# Mutating a helical minibinder against a bacterial EF-hand protein

A valine set on a helix among lysines and glutamates is the most distinctive residue of this site, a small hydrophobic side chain in highly charged company. It belongs to the target, an EF-hand domain-containing protein from Gammaproteobacteria.

Target sequence: MAVSEESRKAFVEHIMLQVFDDQYIDRQEEKKILEEGVKKGLGVEEGLAIMRQTAQEKGLGLERDAEERTKDMLEAFANNDGKVDKKEFEDAMAIFKKHSKGKIHADEMKKRMKKMMVENGWKAKEGFFGKWFSAIEG

Starting minibinder, 72 residues: NKKRREKRKRFMKRKLAILMRMAARLGGPIGRRLLREIGLIEIDVYMAEDDAEADAAGRKIARIRRKVRRAQ

A model of the two together, with the target as the first chain:
């Protein structure tokens, strides 16, 4: 179904109200925004497209996008030599932080990145005395 | 497991697309209500991060399929 310009503009305004203070949309906010769009007759694919375009145009961070970029980096590192070392993990975490606008605490970022690696079978490179990955809670 | 979950999501999205077309053909308030419910389920599929969430979305698809069939 084609989206009217009036409907698109109203949805953009709704998005901008959600990000008023921090230029960042987490997963819960993303779901809520998409649900409001559906309730007002906006298709899910149209709502996603508008959100991505708005984030690009207004310089907003989307948590889902930040996590996808982080996963892509971790995958690339894991495929390079079979394991993700500490420096590579920290490099990926810096990208996660940048694209999440610094709104996620470091401990929480590490937990999510560990979950990404475990779920996808990407192994960490740990030395005998450097169990940096095993020490991550979660 | 990620590849299996993504393949599963593709099947769920195809089922929802068929149901969406059926609901659209119904029209009126009933059709619009069904389209809304299908859209909310589509979001659940999009946002699912584990097998439990995907299973829950699958049960919702089964329920909405019955509602769409009954409305025809």
């Amino acid at each position: 179904m084609a989206v009217s310009e009036e409907s698109r503009k109203a949805f953009v305004e709704h998005i901008m109200l959600q990000v008023f203070d921090d230029q960042y949309i987490d997963r819960q906010e993303e779901k809520k925004i998409l649900e409001e769009g559906v309730k007002k007759g906006l298709g899910v694919e149209e709502g996603l497209a508008i959100m991505r375009q708005t984030a690009q145009e207004k310089g907003l961070g989307l948590e889902r996008d930040a996590e996808e970029r982080t996963k892509d980096m971790l995958e690339a590192f894991a495929n390079n030599d079979g394991k993700v070392d500490k420096k590579e993990f920290e490099d990926a975490m810096a990208i996660f932080k940048k694209h999440s606008k610094g709104k996620i605490h470091a401990d929480e970022m590490k937990k999510r990145m560990k979950k990404m690696m475990v779920e996808n079978g990407w192994k960490a490179k740990e030395g005998f005395f450097g169990k940096w990955f095993s020490a991550i809670e979660g | 497991n990620k590849k299996r979950r993504e393949k599963r999501k593709r099947f769920m999205k195809r089922k929802l697309a068929i149901l969406m077309r059926m609901a659209a053909r119904l029209g009126g308030p009933i059709g619009r209500r069904l389209l809304r419910e299908i859209g909310l389920i589509e979001i659940d599929v999009y946002m699912a991060e584990d097998d439990a969430e995907a299973d829950a979305a699958g049960r919702k698809i089964a329920r909405i399929r019955r509602k769409v069939r009954r409305a025809q």

Every structure and every effect on binding described here is predicted by computation rather than measured. Each mutant is compared with the baseline, the best design so far. The first baseline is the starting design, which cannot be placed on the target with confidence.

## Arginine 33 to glutamate

Changing arginine 33 to glutamate, in the binder's second helix, is computed to be about neutral. Glu33 makes no consistent contact with the target, so the reversed charge has no evident partner. The starting design remains the baseline.

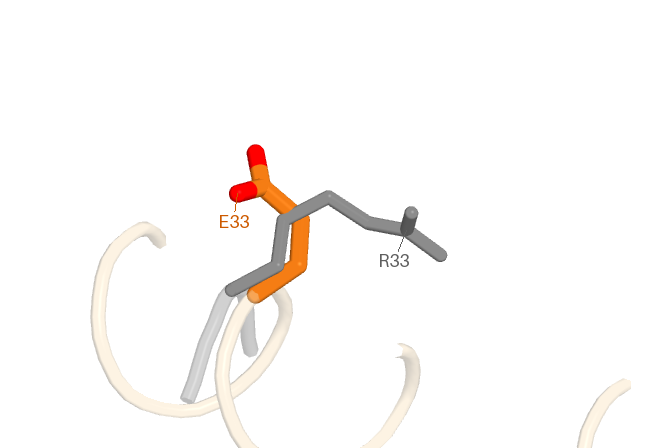
Arginine 33 to glutamate, with the old side chain gray and the new one orange; target residues, blue in other close-ups, are too distant to appear. Throughout, dashed lines are the polar contacts of just the one model drawn; the text counts only contacts that most of the models share.

## Glutamate 42 to glutamine

Mutating the binder's glutamate 42 to glutamine is predicted to improve binding. Where the baseline has no reliable placement, this mutant rests Gln42, on its second helix, against target Val44. Glutamine keeps the shape of glutamate without the charge, which probably suits a hydrophobic partner flanked by the target's Glu45. This mutant becomes the baseline.

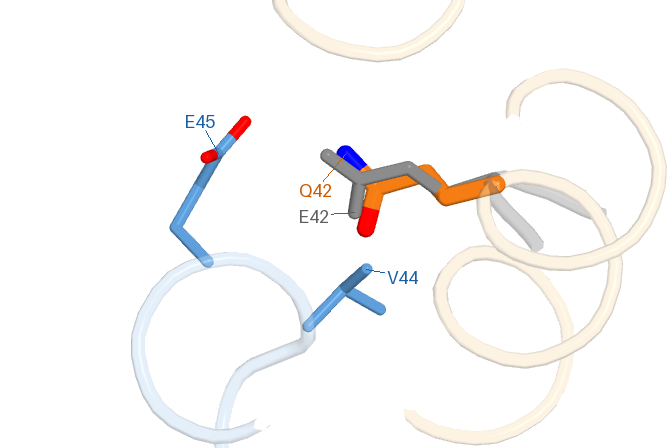
Glutamate 42 to glutamine, with target Val44 and Glu45.

## Lysine 2 to proline

The modelled interface improves on changing lysine 2 to proline, at the start of the binder's first helix. Lys2 only grazes target Asn120, whereas Pro2 lies against both Glu119 and Asn120. Proline is well tolerated in the first turn of a helix, and its rigid ring may offer a steadier surface than a flexible lysine. Pro2 is carried forward.

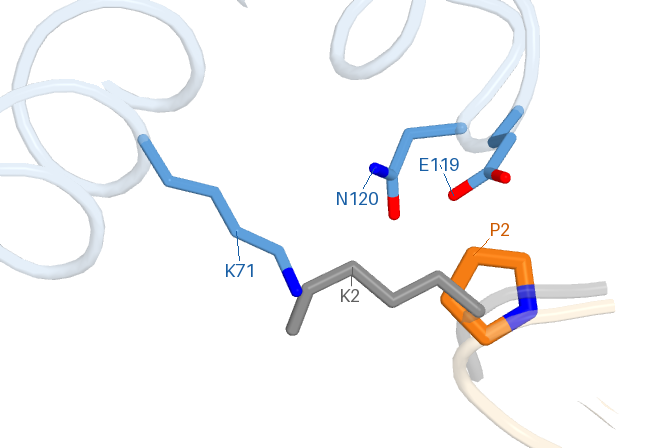
Lysine 2 to proline, with target Lys71, Glu119 and Asn120.

## Alanine 24 to lysine and arginine 36 to threonine

A double mutant, alanine 24 to lysine and arginine 36 to threonine, outperforms the baseline in silico. Position 24, in the binder's first helix, has no lasting target contact before or after. On the second helix, Arg36 lies against target Lys39, bringing positive charges together; Thr36 keeps the contact without the charge. Relief of repulsion is plausible, but this comparison cannot apportion credit between the mutations. Both are kept.

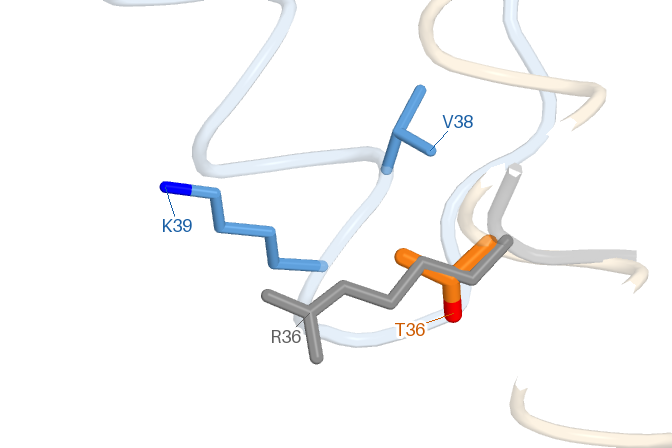
Arginine 36 to threonine, with target Val38 and Lys39.

## Leucine 35 to alanine

Shortening leucine 35 to alanine in the binder's second helix is favored by the calculation. Neither side chain engages the target consistently, so the contacts do not explain the gain. Ala35 joins the baseline.

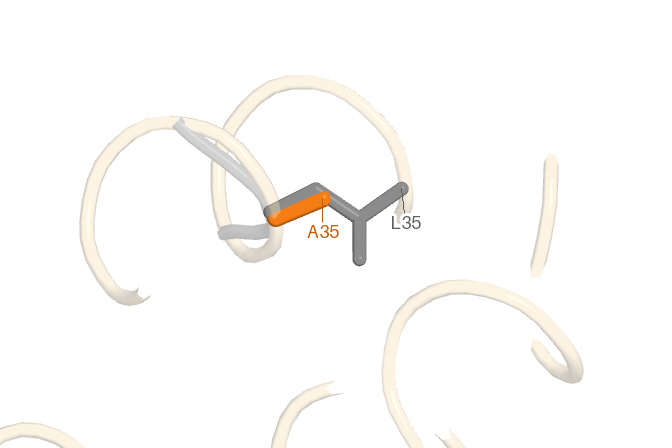
Leucine 35 to alanine, with no target residue near enough to draw.

## Glutamine 42 to leucine

Changing the binder's glutamine 42 to leucine leaves predicted binding essentially unchanged. Leu42 meets target Val44, as Gln42 does. Since an amide and a hydrocarbon serve about equally, the earlier gain here probably reflects the loss of glutamate's charge more than any special property of glutamine. The baseline keeps Gln42.

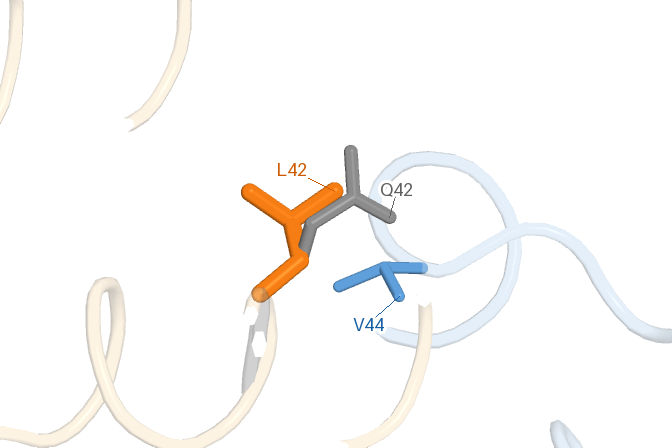
Glutamine 42 to leucine, with target Val44.

## Isoleucine 43 to tryptophan

Mutating isoleucine 43 to tryptophan, in the binder's second helix, is computed to be strongly unfavorable. Ile43 nestles among the target's Leu34, Val38 and Val44, with Lys31 and Glu35 alongside. With Trp43, the binder no longer finds a dependable position on the target. The likely reason is that a patch suited to a compact aliphatic group cannot accommodate the broad indole ring. Ile43 stays.

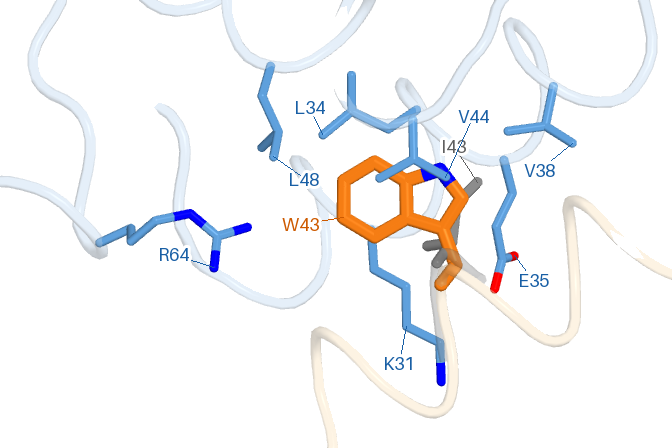
Isoleucine 43 to tryptophan, with target Lys31, Leu34, Glu35, Val38, Val44, Leu48 and Arg64.

## Leucine 40 to lysine

The mutation of leucine 40 to lysine is predicted to impair binding. Leu40, a helical turn from Ile43 on the binder, leans on target Glu35 and Val38. Lys40 gives up those contacts and brings its positive charge near target Lys39, without forming a salt bridge to Glu35. Lost packing and repulsion may both contribute. The mutation is dropped.

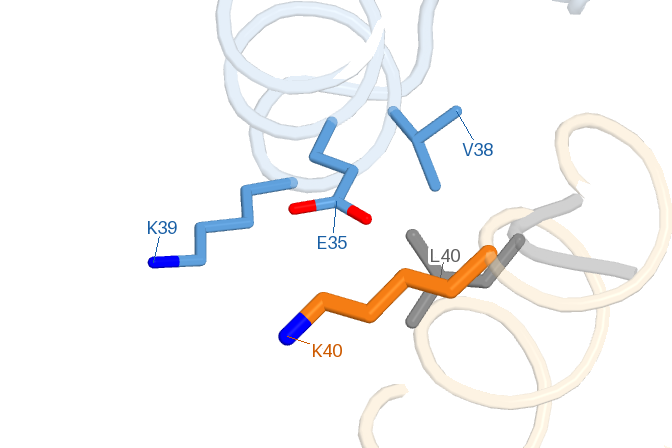
Leucine 40 to lysine, with target Glu35, Val38 and Lys39.

## Threonine 36 to arginine

Reverting the binder's threonine 36 to arginine gives a mutant that underperforms in silico. Both residues touch target Lys39, so the difference presumably lies in setting a long, cationic side chain beside a lysine. Because binder Lys24 is still present, this mutant isolates position 36 and supports a benefit from threonine itself, while leaving the value of Lys24 unknown. Thr36 is retained.

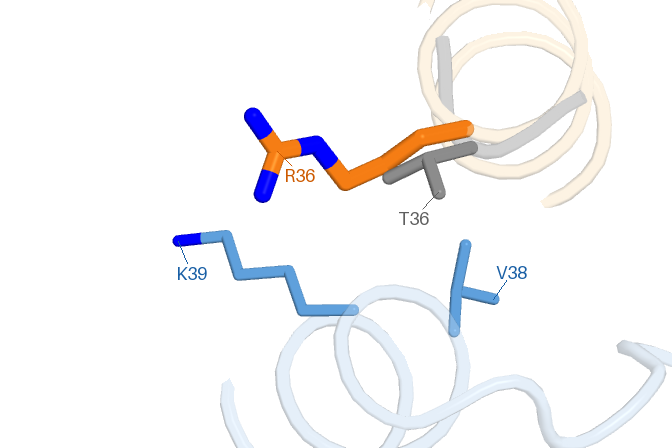
Threonine 36 to arginine, with target Val38 and Lys39.

## Glutamate 49 to phenylalanine

On changing glutamate 49 to phenylalanine, in the loop after the binder's second helix, the modelled interface deteriorates. Glu49 lies along target Arg27 and forms a salt bridge with it, although it is also near the like-charged target Glu67. Phe49 touches both residues but cannot make an ion pair. The salt bridge appears to be worth more than the added packing and the relief of repulsion. Glu49 stays.

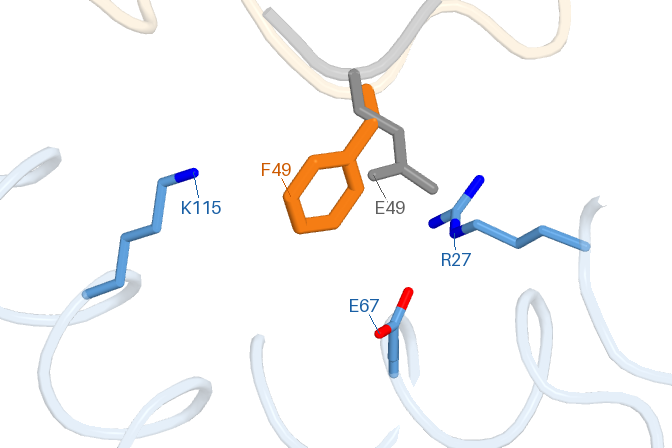
Glutamate 49 to phenylalanine, with target Arg27, Glu67 and Lys115.

## Glutamine 72 to glutamate

Mutating glutamine 72 to glutamate makes little difference to the calculation. This is the binder's last residue, and in neither form does it settle against the target, so the new charge has no obvious role at the interface. The baseline is unchanged.

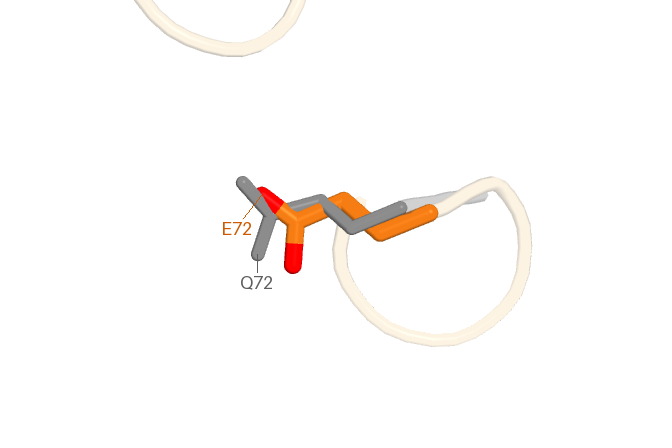
Glutamine 72 to glutamate, with no target residue within drawing range.

## Leucine 40 to phenylalanine and methionine 47 to threonine

The combination of leucine 40 to phenylalanine and methionine 47 to threonine, both in the binder's second helix, is disfavored by the calculation. Phe40 keeps leucine's contacts with target Glu35 and Val38 and also reaches Lys39. Met47 stretches across target Arg27, Glu30 and Lys31; Thr47 trades that packing for a backbone hydrogen bond with Arg27 and contact with Arg64.

Elsewhere, binder Thr36 parts from target Lys39, and binder Asp44 is no longer near the like charge of target Glu35. These changes suggest that the helix shifts, but neither mutation can be blamed alone. Neither is kept.

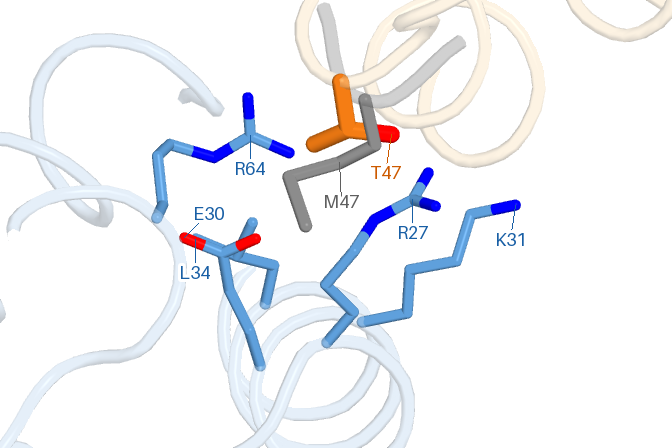
Methionine 47 to threonine, with target Arg27, Glu30, Lys31, Leu34 and Arg64.

## Glycine 39 to arginine

Changing glycine 39 to arginine in the binder's second helix is computed to be unfavorable. Gly39 just brushes target Val38 and Val44, while Arg39 presses against Val38. A firmer contact need not help: glycine may let the helices approach closely, whereas arginine puts bulk and charge beside hydrophobic residues. The baseline keeps Gly39.

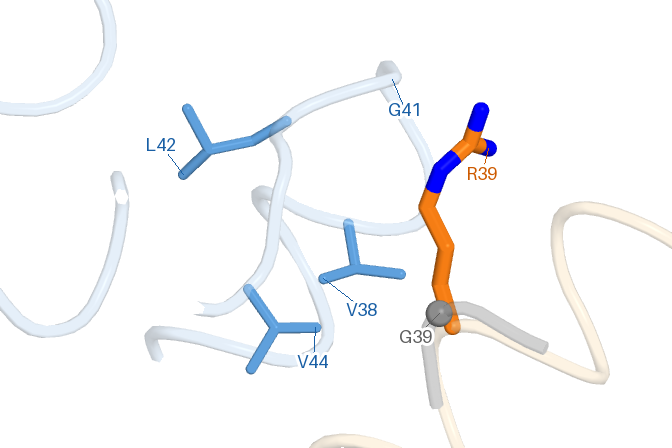
Glycine 39 to arginine, with target Val38, Gly41, Leu42 and Val44.

## Tyrosine 46 to glutamine

With tyrosine 46 changed to glutamine, the binder underperforms in silico. Both side chains reach from the second helix to target Leu48, so no change of partner explains the result. An aromatic ring may simply cover a leucine better than a narrow, polar amide does. Tyr46 is retained.

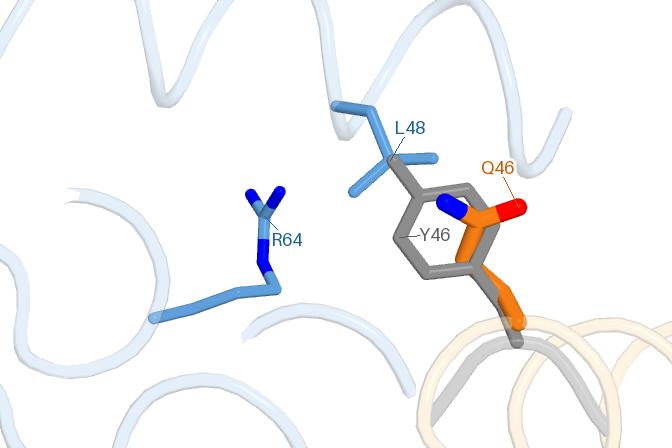
Tyrosine 46 to glutamine, with target Leu48 and Arg64.

## Threonine 36 to aspartate

Mutating the binder's threonine 36 to aspartate is predicted to impair binding severely. A carboxylate might be expected to pair with target Lys39, yet Asp36 loses threonine's contact with that residue and only skims Val38. Aspartate is costly to remove from water and offers little nonpolar surface, which may explain why an opposite charge is not enough. Thr36 stays.

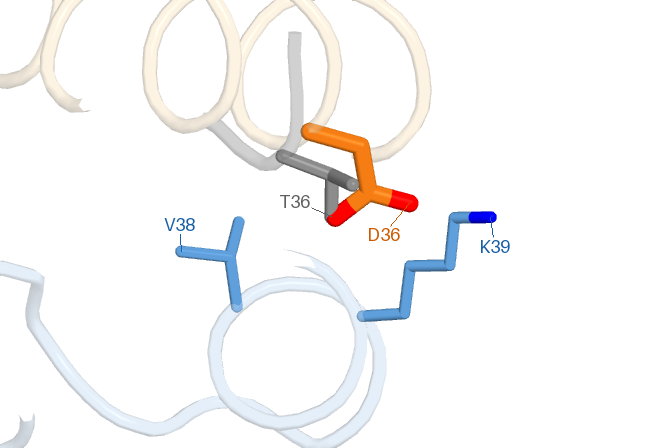
Threonine 36 to aspartate, with target Val38 and Lys39.

## Threonine 36 to tryptophan

When the binder's threonine 36 is changed to tryptophan, the modelled interface deteriorates sharply. Trp36 keeps the contact with target Lys39 and adds Val38, so lost contact at this position is not the cause. Its bulk may disturb the seating of the helix. Taken with arginine and aspartate, the result suggests a preference for a small, uncharged residue. The mutation is not kept.

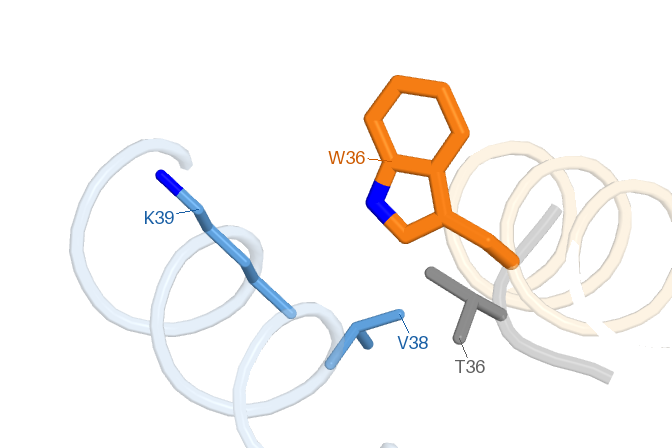
Threonine 36 to tryptophan, with target Val38 and Lys39.

## The final design and what the target wants

The best design carries lysine 2 to proline, alanine 24 to lysine, leucine 35 to alanine, arginine 36 to threonine and glutamate 42 to glutamine. It far outperforms the starting design in silico, and its interface is predicted with confidence.

Final sequence: NPKRREKRKRFMKRKLAILMRMAKRLGGPIGRRLATEIGLIQIDVYMAEDDAEADAAGRKIARIRRKVRRAQ

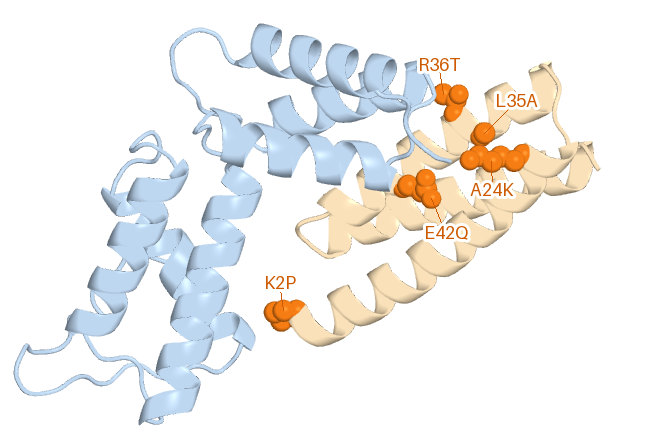
The final complex, with the target pale blue, the binder pale orange and side chains that differ from the start as orange spheres.

The predictions favor an interface carried mainly by the binder's second helix. At its center, a compact aliphatic residue, Ile43, fits among target Leu34, Val38 and Val44. Around it, the binder does best with hydrophobic Leu40 against target Val38, aromatic Tyr46 against Leu48, and an uncharged glutamine or leucine at position 42 against Val44. Small, neutral residues are preferred at binder positions 36 and 39.

At the edges, the favored design pairs binder Glu49 with target Arg27 and sets binder Pro2 against target Glu119 and Asn120. It also lays Met47 across target Arg27, Glu30 and Lys31, and forms salt bridges from Asp44 to target Lys31 and from Arg5 to target Glu119, although no mutant tests these last contributions individually.

The calculations argue against tryptophan at binder positions 36 and 43, charge of either sign at 36, positive charge at 39 and 40, negative charge at 42, and trading the salt bridge at 49 for aromatic packing. Overall, they favor side chains that fit the hydrophobic patch without crowding it, with complementary charges at its rim.